Student: The target is a fibronectin type-III domain of usherin: SQLAPTVHSVKSTSVELSWSEPVNPNGKIIRYEVIRRCFEGKAWGNQTIQADEKIVFTEYNTERNTFMYNDTGLQPWTQCEYKIYTWNSAGHTCSSWNVVRTLQA

The starting minibinder is: SAARRLFRRLLRRLARALAAEGSDDREAERMLRRLQRRARRGAAASELKRLNNDFVTYLKAHRIIRTRAVKMLLIAIGNAMESQ

In silico complex, binder last:
Amino acid sequence: SQLAPTVHSVKSTSVELSWSEPVNPNGKIIRYEVIRRCFEGKAWGNQTIQADEKIVFTEYNTERNTFMYNDTGLQPWTQCEYKIYTWNSAGHTCSSWNVVRTLQA
Amino acid sequence: SAARRLFRRLLRRLARALAAEGSDDREAERMLRRLQRRARRGAAASELKRLNNDFVTYLKAHRIIRTRAVKMLLIAIGNAMESQ
């Protein structure tokens, strides 16, 4: 089970995140992926297919207990959501989304 | 139920559409098969919604959605979920 990333710092164009190794991993972890979706004023209803969801960072150094990532290039005053995919040889597990809004410029 | 049967039919069409565009992502295939199995076996709508949301996120994040046909099917599937 993978916990959602923690938001440490929020600026107008960046968000600093951390996450920890899962509580009960099912085998050796081979990578983590940070998934982001942002709603840049184009949301038509609540359908998830319309959000711009992508991998913004992949961590291959899995021998640590905690991890950090500073996500940059964001638009000001924008709701963005983050989750972690945790991979082993059998597939992935995912966290829930953590929601943040960047500051005004 | 009619909404559940539509959802299952749309999943079969999605499987064919992904194959037609040359998708061979094993994780996507596994997630789709899990959705199909859980829907056939009477899983609660809330479980199917969670699984579908994760599946769509996976497809978008790994850039598997390549044709308008697949995109339109995913939208239709989401609408069928909202009807359950």
């Amino acid at each position: 089970s993978q916990l959602a990333p923690t938001v440490h710092s929020v600026k107008s164009t960046s968000v600093e995140l951390s996450w920890s190794e899962p509580v009960n991993p099912n085998g050796k972890i081979i990578r983590y992926e940070v998934i982001r979706r942002c709603f840049e004023g184009k949301a038509w209803g609540n359908q998830t297919i319309q959000a711009d969801e992508k991998i913004v960072f992949t961590e291959y150094n899995t021998e640590r207990n905690t991890f950090m990532y500073n996500d940059t290039g964001l638009q000001p005053w924008t709701q963005c959501e983050y989750k972690i995919y945790t991979w082993n040889s059998a597939g992935h597990t995912c966290s829930s989304w953590n929601v943040v809004r960047t500051l005004q410029a | 139920s009619a909404a559940r049967r539509l959802f299952r039919r749309l999943l079969r069409r999605l499987a064919r559409a992904l194959a037609a565009e040359g998708s061979d992502d094993r994780e996507a295939e596994r997630m789709l098969r899990r959705l199909q199995r859980r829907a056939r076996r009477g899983a609660a709508a809330s479980e199917l919604k969670r699984l579908n949301n994760d599946f769509v996120t996976y497809l978008k994040a790994h850039r598997i959605i390549r044709t308008r046909a697949v995109k339109m099917l995913l939208i239709a599937i989401g609408n069928a979920m909202e009807s359950q």

All structures and binding effects here are computed, and none has been checked by experiment.

What does N53→Q/K60→Y do to the binder?

Tutor: Predicted affinity falls. Both positions lie in helix 3, but neither the starting design nor this variant docks reliably, so contacts cannot explain the difference.

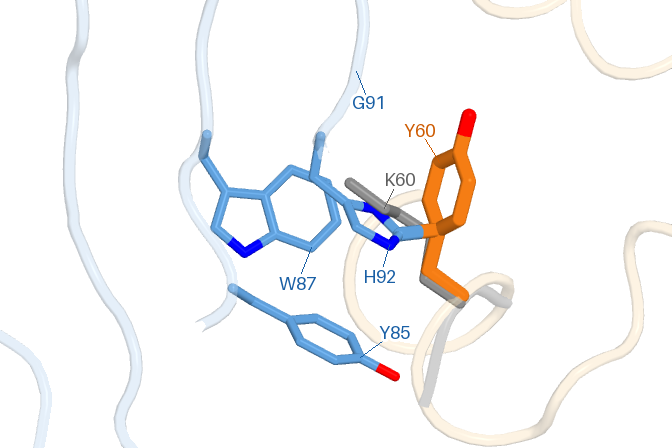
K60→Y near target Y85, W87 and H92, with the old binder overlaid on the new pose, the old side chain gray, the new one orange and target residues blue. Here and below, any dashes link polar atoms that lie close in one sampled model; the text follows the consensus of the predictions, so the two can differ.

Student: What about E27→M/I75→V?

Tutor: It comes out behind in the prediction. Helix 2 loses a charge and helix 4 gets a smaller side chain, with no dependable pose to interpret.

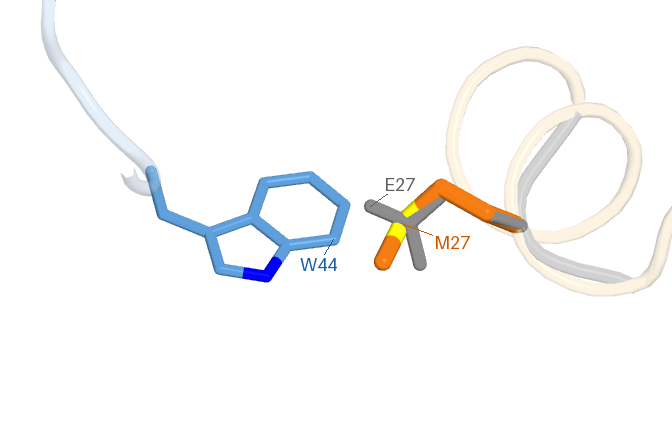
E27→M near target W44, with the old binder overlaid on the new pose.

Student: And A80→V?

Tutor: This is predicted to impair binding. Valine generally suits helices less than alanine does, which might matter in helix 4, but the docking remains uncertain.

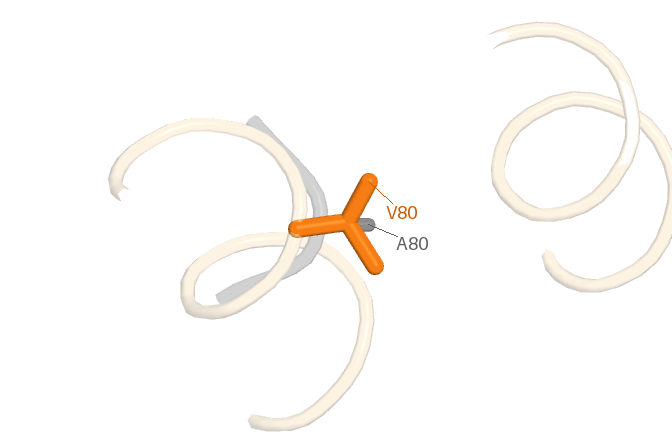
A80→V, with the old binder overlaid on the new pose and no target residue nearby.

Student: How does N79→Q/M81→L fare?

Tutor: The modelled interaction gets weaker. These conservative helix 4 substitutions leave the pose unresolved and the cause unclear. The starting design remains the template.

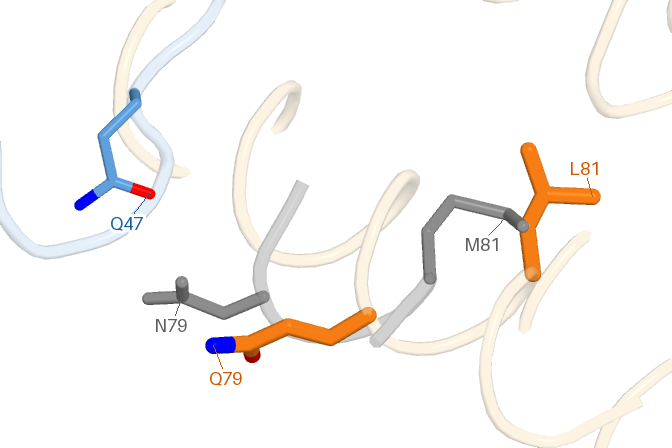
N79→Q/M81→L with target Q47.

Student: What happens with N53→D/A61→I?

Tutor: Predicted affinity rises sharply, and a well-defined pose appears. On binder helix 3, D53 forms a salt bridge with target R37 and a hydrogen bond to target W97. Binder I61 nestles against target I35, E53, K54, I55 and Y85. A complementary charge and a larger hydrophobic surface could both help, though their shares cannot be separated. This becomes the template.

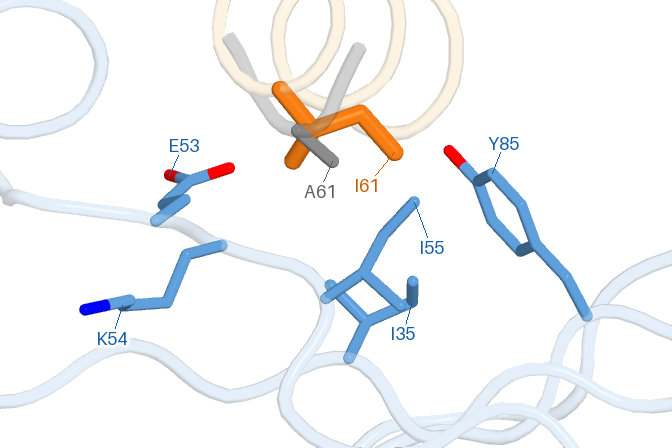
A61→I among target I35, E53, K54, I55 and Y85.

Student: Then D53→R/I75→M?

Tutor: It falls far behind in the prediction, and the pose becomes uncertain. Arginine replaces the acid paired with target R37, plausibly turning attraction into repulsion. Methionine may also disturb the contact binder I75 makes with target I49.

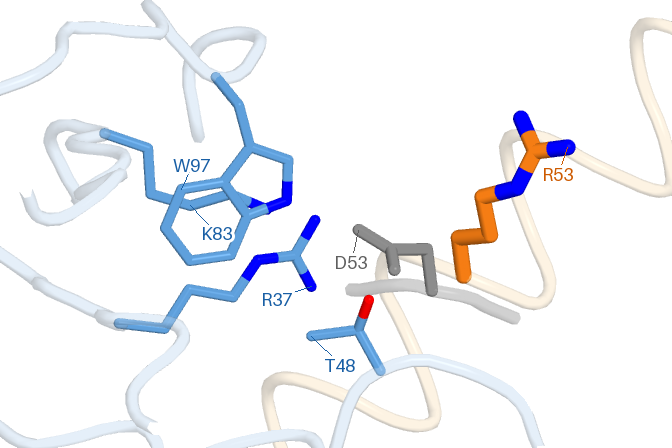
D53→R with target R37, T48, K83 and W97.

Student: What does D54→Y do?

Tutor: It is expected to reduce affinity greatly. In the template, D54 on helix 3 forms a salt bridge with target K83, hydrogen-bonds to target Y85 and H92, and touches target C94. Tyrosine removes the charge and adds bulk, and no reliable docking remains.

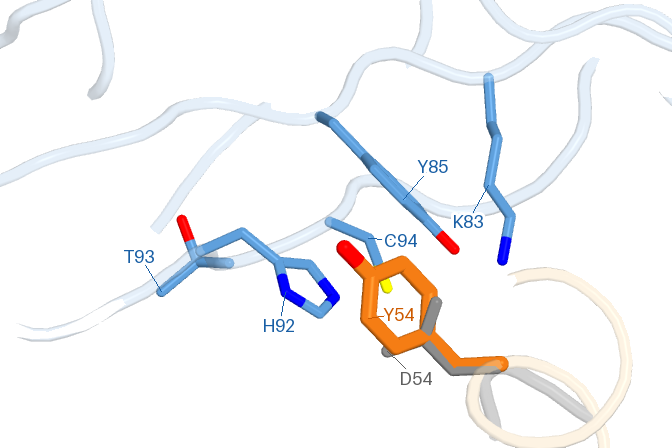
D54→Y overlaid on the earlier pose, beside target K83, Y85, H92 and C94.

Student: And D54→Q?

Tutor: Predicted affinity again drops steeply, with no settled pose. Glutamine can still form hydrogen bonds, but it is neutral and longer. Together, the two variants suggest that this site needs aspartate's charge, its short reach, or both.

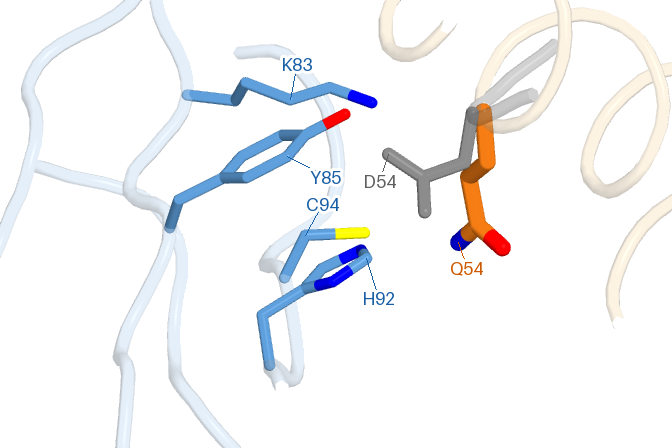
D54→Q with target K83, Y85, H92 and C94.

Student: What about E27→L/I61→M?

Tutor: The modelled interaction gets much weaker and loses its defined geometry. Binder E27 lies against target W87 and hydrogen-bonds to target H92, bonding that a leucine side chain cannot supply. Flexible methionine may also fit the patch around target I35 less snugly than branched isoleucine.

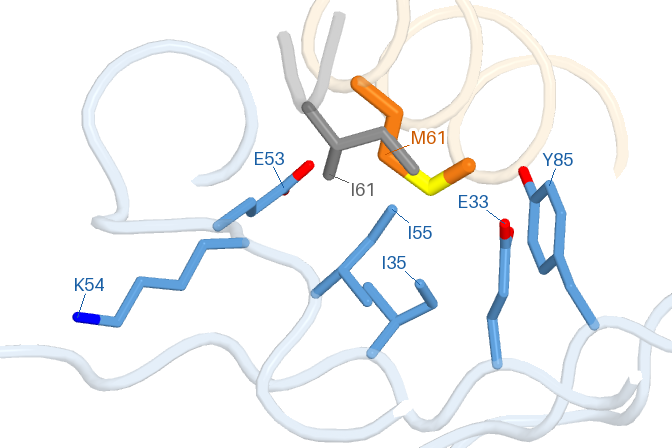
I61→M with target E33, I35, I55 and Y85.

Student: How does V56→I compare?

Tutor: It is predicted to improve binding. On binder helix 3, V56 only grazes target T48, whereas I56 rests against target I49. The extra carbon probably extends its reach to a hydrophobic partner. The template now carries I56.

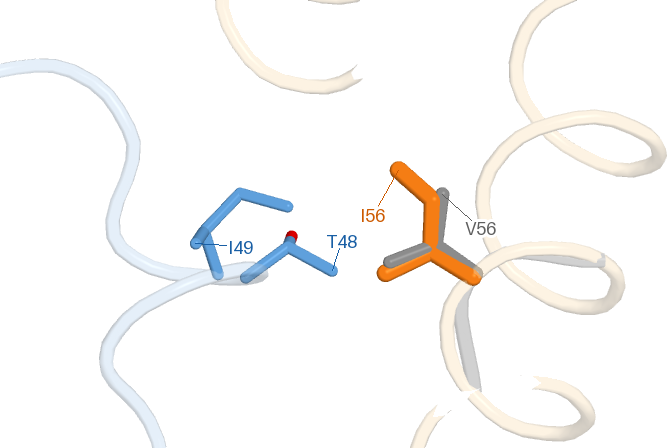
V56→I with target T48 and I49.

Student: What follows from D53→E/I61→M?

Tutor: A large fall in predicted affinity, with uncertain docking. Glutamate keeps the charge, but its length may misalign the bonds to target R37 and W97. Methionine at binder position 61 again accompanies another substitution, so neither can be blamed alone.

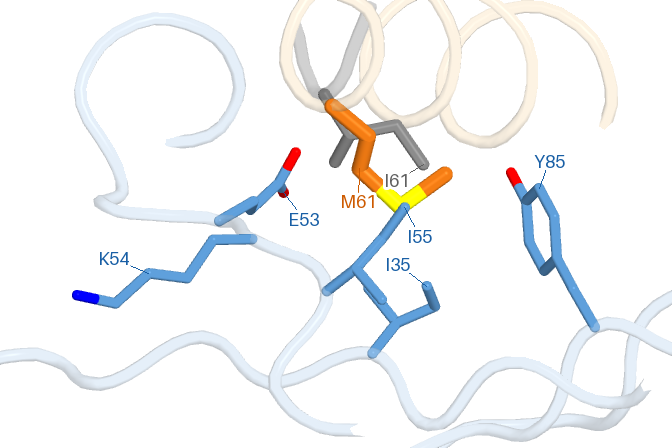
I61→M with target I35, E53, K54, I55 and Y85.

Student: And D53→Y/I75→L?

Tutor: This is predicted to impair binding severely, and no clear pose emerges. Tyrosine cannot replace the salt bridge to target R37, while leucine reshapes the side chain that meets target I49. Either could contribute.

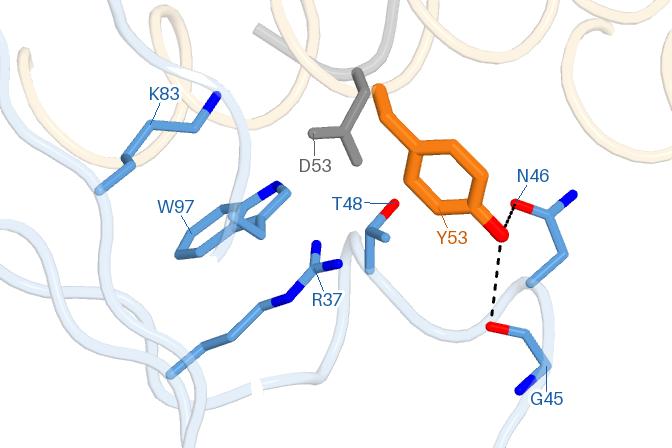
D53→Y with target R37, T48, K83 and W97.

Student: What does T57→L/K60→Q give?

Tutor: A much weaker modelled interaction, without a trustworthy pose. Both original helix 3 residues engage target E53, T57 through a hydrogen bond and K60 through a salt bridge. Binder K60 also bonds to the target backbone at T48, I49 and A51. Removing the hydroxyl and the positive charge probably undoes this network.

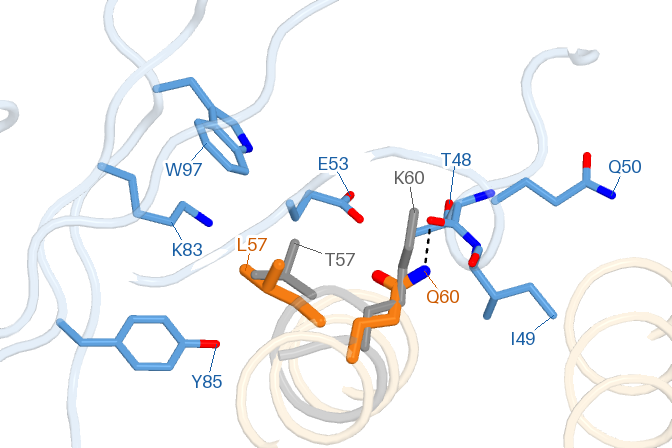
T57→L/K60→Q with target T48, I49, E53 and W97.

Student: How about K60→T/I61→Y?

Tutor: It comes out far behind in the prediction, its placement unresolved. Threonine lacks lysine's reach and charge for target E53, and tyrosine may be too large for the space binder I61 occupies.

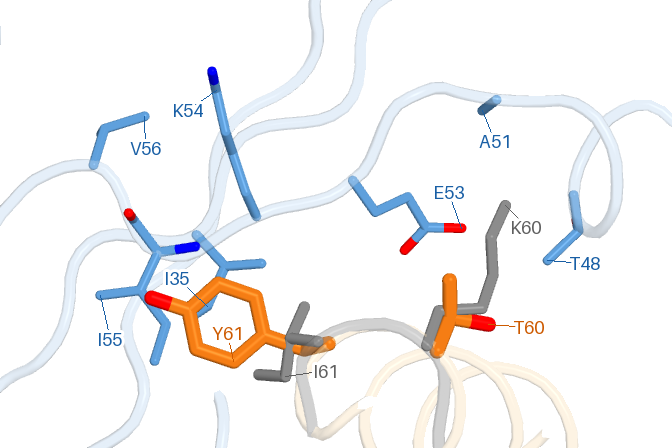
K60→T/I61→Y overlaid on the earlier pose, near target I35, T48, A51, E53 and I55.

Student: And R30→E/I61→F?

Tutor: Predicted affinity falls a long way, and the docking becomes unreliable. Binder R30, on helix 2, hydrogen-bonds to the backbone of target H92, and glutamate cannot act as the same donor. An aromatic ring at binder position 61 may again cause crowding, though that effect is not isolated.

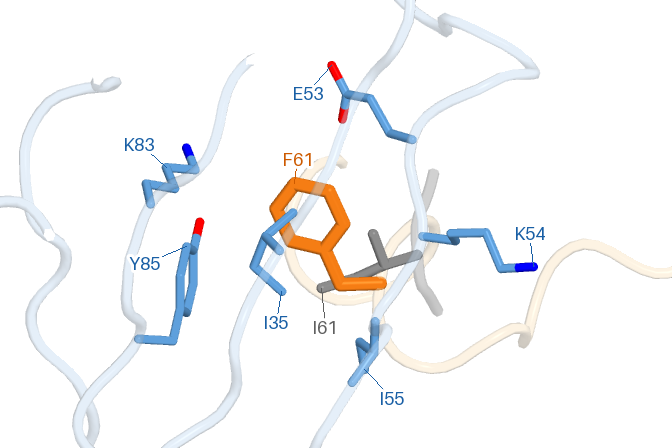
I61→F with target I35, I55, K83 and Y85.

Student: What happens with T57→M/Y58→L?

Tutor: The pair is expected to reduce affinity substantially, leaving no convincing pose. Methionine lacks the hydroxyl for bonding to target E53. Leucine removes the helix 3 ring that lies against target W87, possibly sacrificing useful aromatic contact.

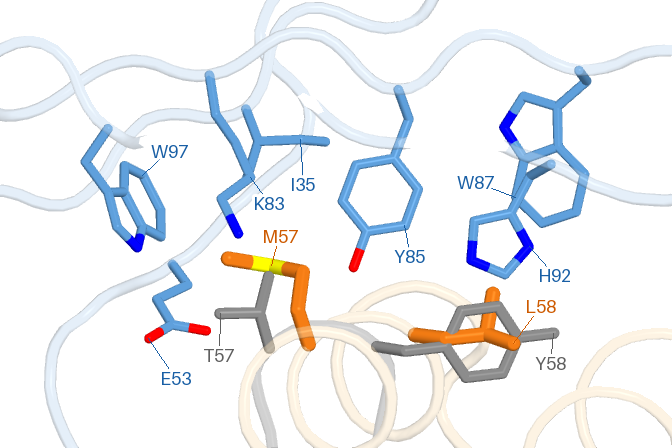
T57→M/Y58→L with target E53, Y85, W87 and W97.

Student: What about E27→A/K60→I?

Tutor: The modelled interaction weakens greatly, and the binder has no clear placement. Two charged side chains become nonpolar, presumably forfeiting the bonds from binder E27 to target H92 and from binder K60 to target E53 and the nearby backbone.

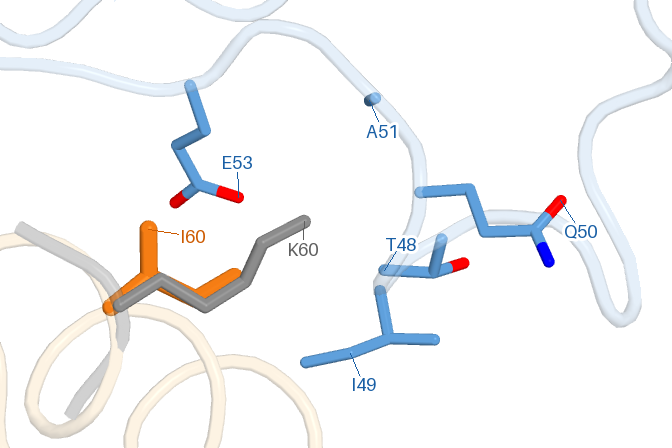
K60→I with target T48, I49, Q50, A51 and E53.

Student: And M31→F?

Tutor: On its own, it is predicted to impair binding heavily. Binder M31, on helix 2, sits against target H92. A rigid ring may not fit where flexible methionine does, although the variant's pose is too uncertain to show a clash.

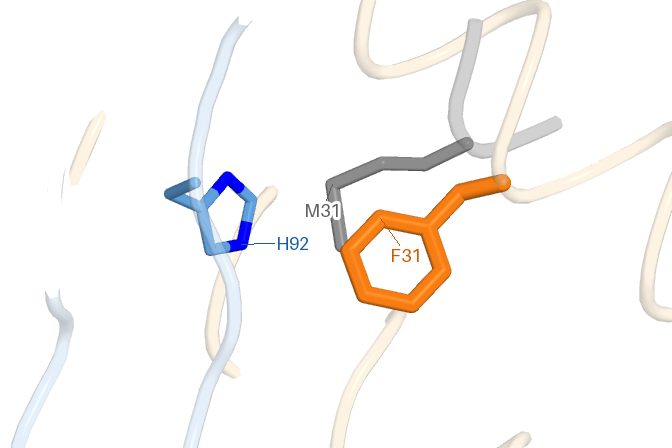
M31→F beside target H92.

Student: How does E27→Y/M81→L fare?

Tutor: It comes out ahead in the prediction and becomes the template. Binder Y27 keeps the contacts with target W87 and H92, including the hydrogen bonds to H92, and also reaches target G91. Tyrosine offers a broad ring and a polar group, unlike the methionine, leucine and alanine tried here.

Elsewhere, binder R30 gains a hydrogen bond to the backbone of target A90, the backbone of binder D54 bonds to target Y85, and binder T57 trades contact with target W97 for I35. Binder position 81 has no persistent target contact before or after, so Y27 is the likelier contributor, but no variant isolates it.

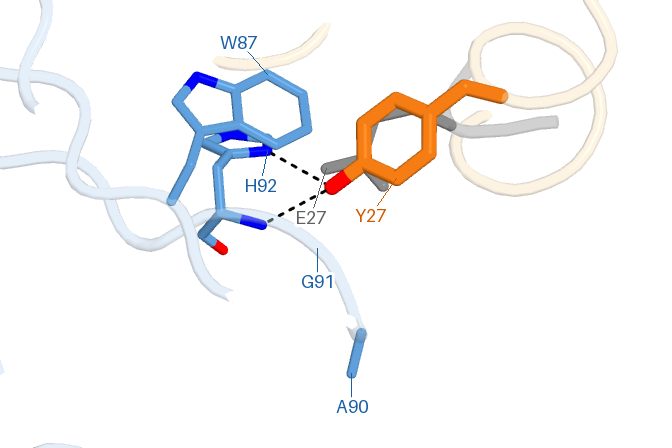
E27→Y with target W87, A90, G91 and H92.

Student: Which design is best overall?

Tutor: The one carrying E27→Y/N53→D/V56→I/A61→I/M81→L, with a confidently modelled interface and predicted binding far better than the start: SAARRLFRRLLRRLARALAAEGSDDRYAERMLRRLQRRARRGAAASELKRLNDDFITYLKIHRIIRTRAVKMLLIAIGNALESQ

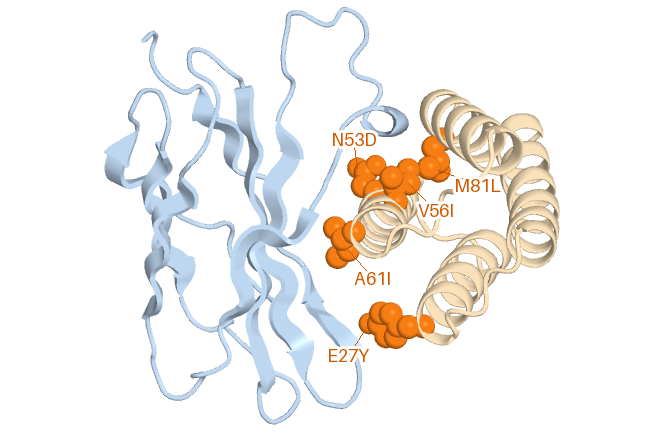
The final complex, with the target pale blue, the binder pale orange and side chains that differ from the start as orange spheres.

Student: What does this target want from a binder?

Tutor: The predictions favor an interface centered on binder helix 3. It needs a short acid at 54 for target Y85 and H92, with a small hydroxyl group at 57 and a long positive side chain at 60 for target E53. An aromatic residue at 58 meets target W87, and isoleucine at 61 fits against target I35, I55 and Y85. Aspartate at binder position 53 and isoleucine at 56 are also favored, although their earlier contacts are not among those seen in the final model.

On helix 2, the predictions favor a ring that can hydrogen-bond at 27, a donor at 30 and flexible methionine at 31, facing the target around A90 to H92. Binder R63 pairs with target D52, while hydrophobic binder L74 and I75 cover target I49.

The clearest things to avoid at the interface are tyrosine or glutamine at binder position 54 and phenylalanine at 31. Paired substitutions also argue, less directly, against replacing binder D53 or I61, removing the charge at 60, or placing nonpolar side chains at 27 and 57.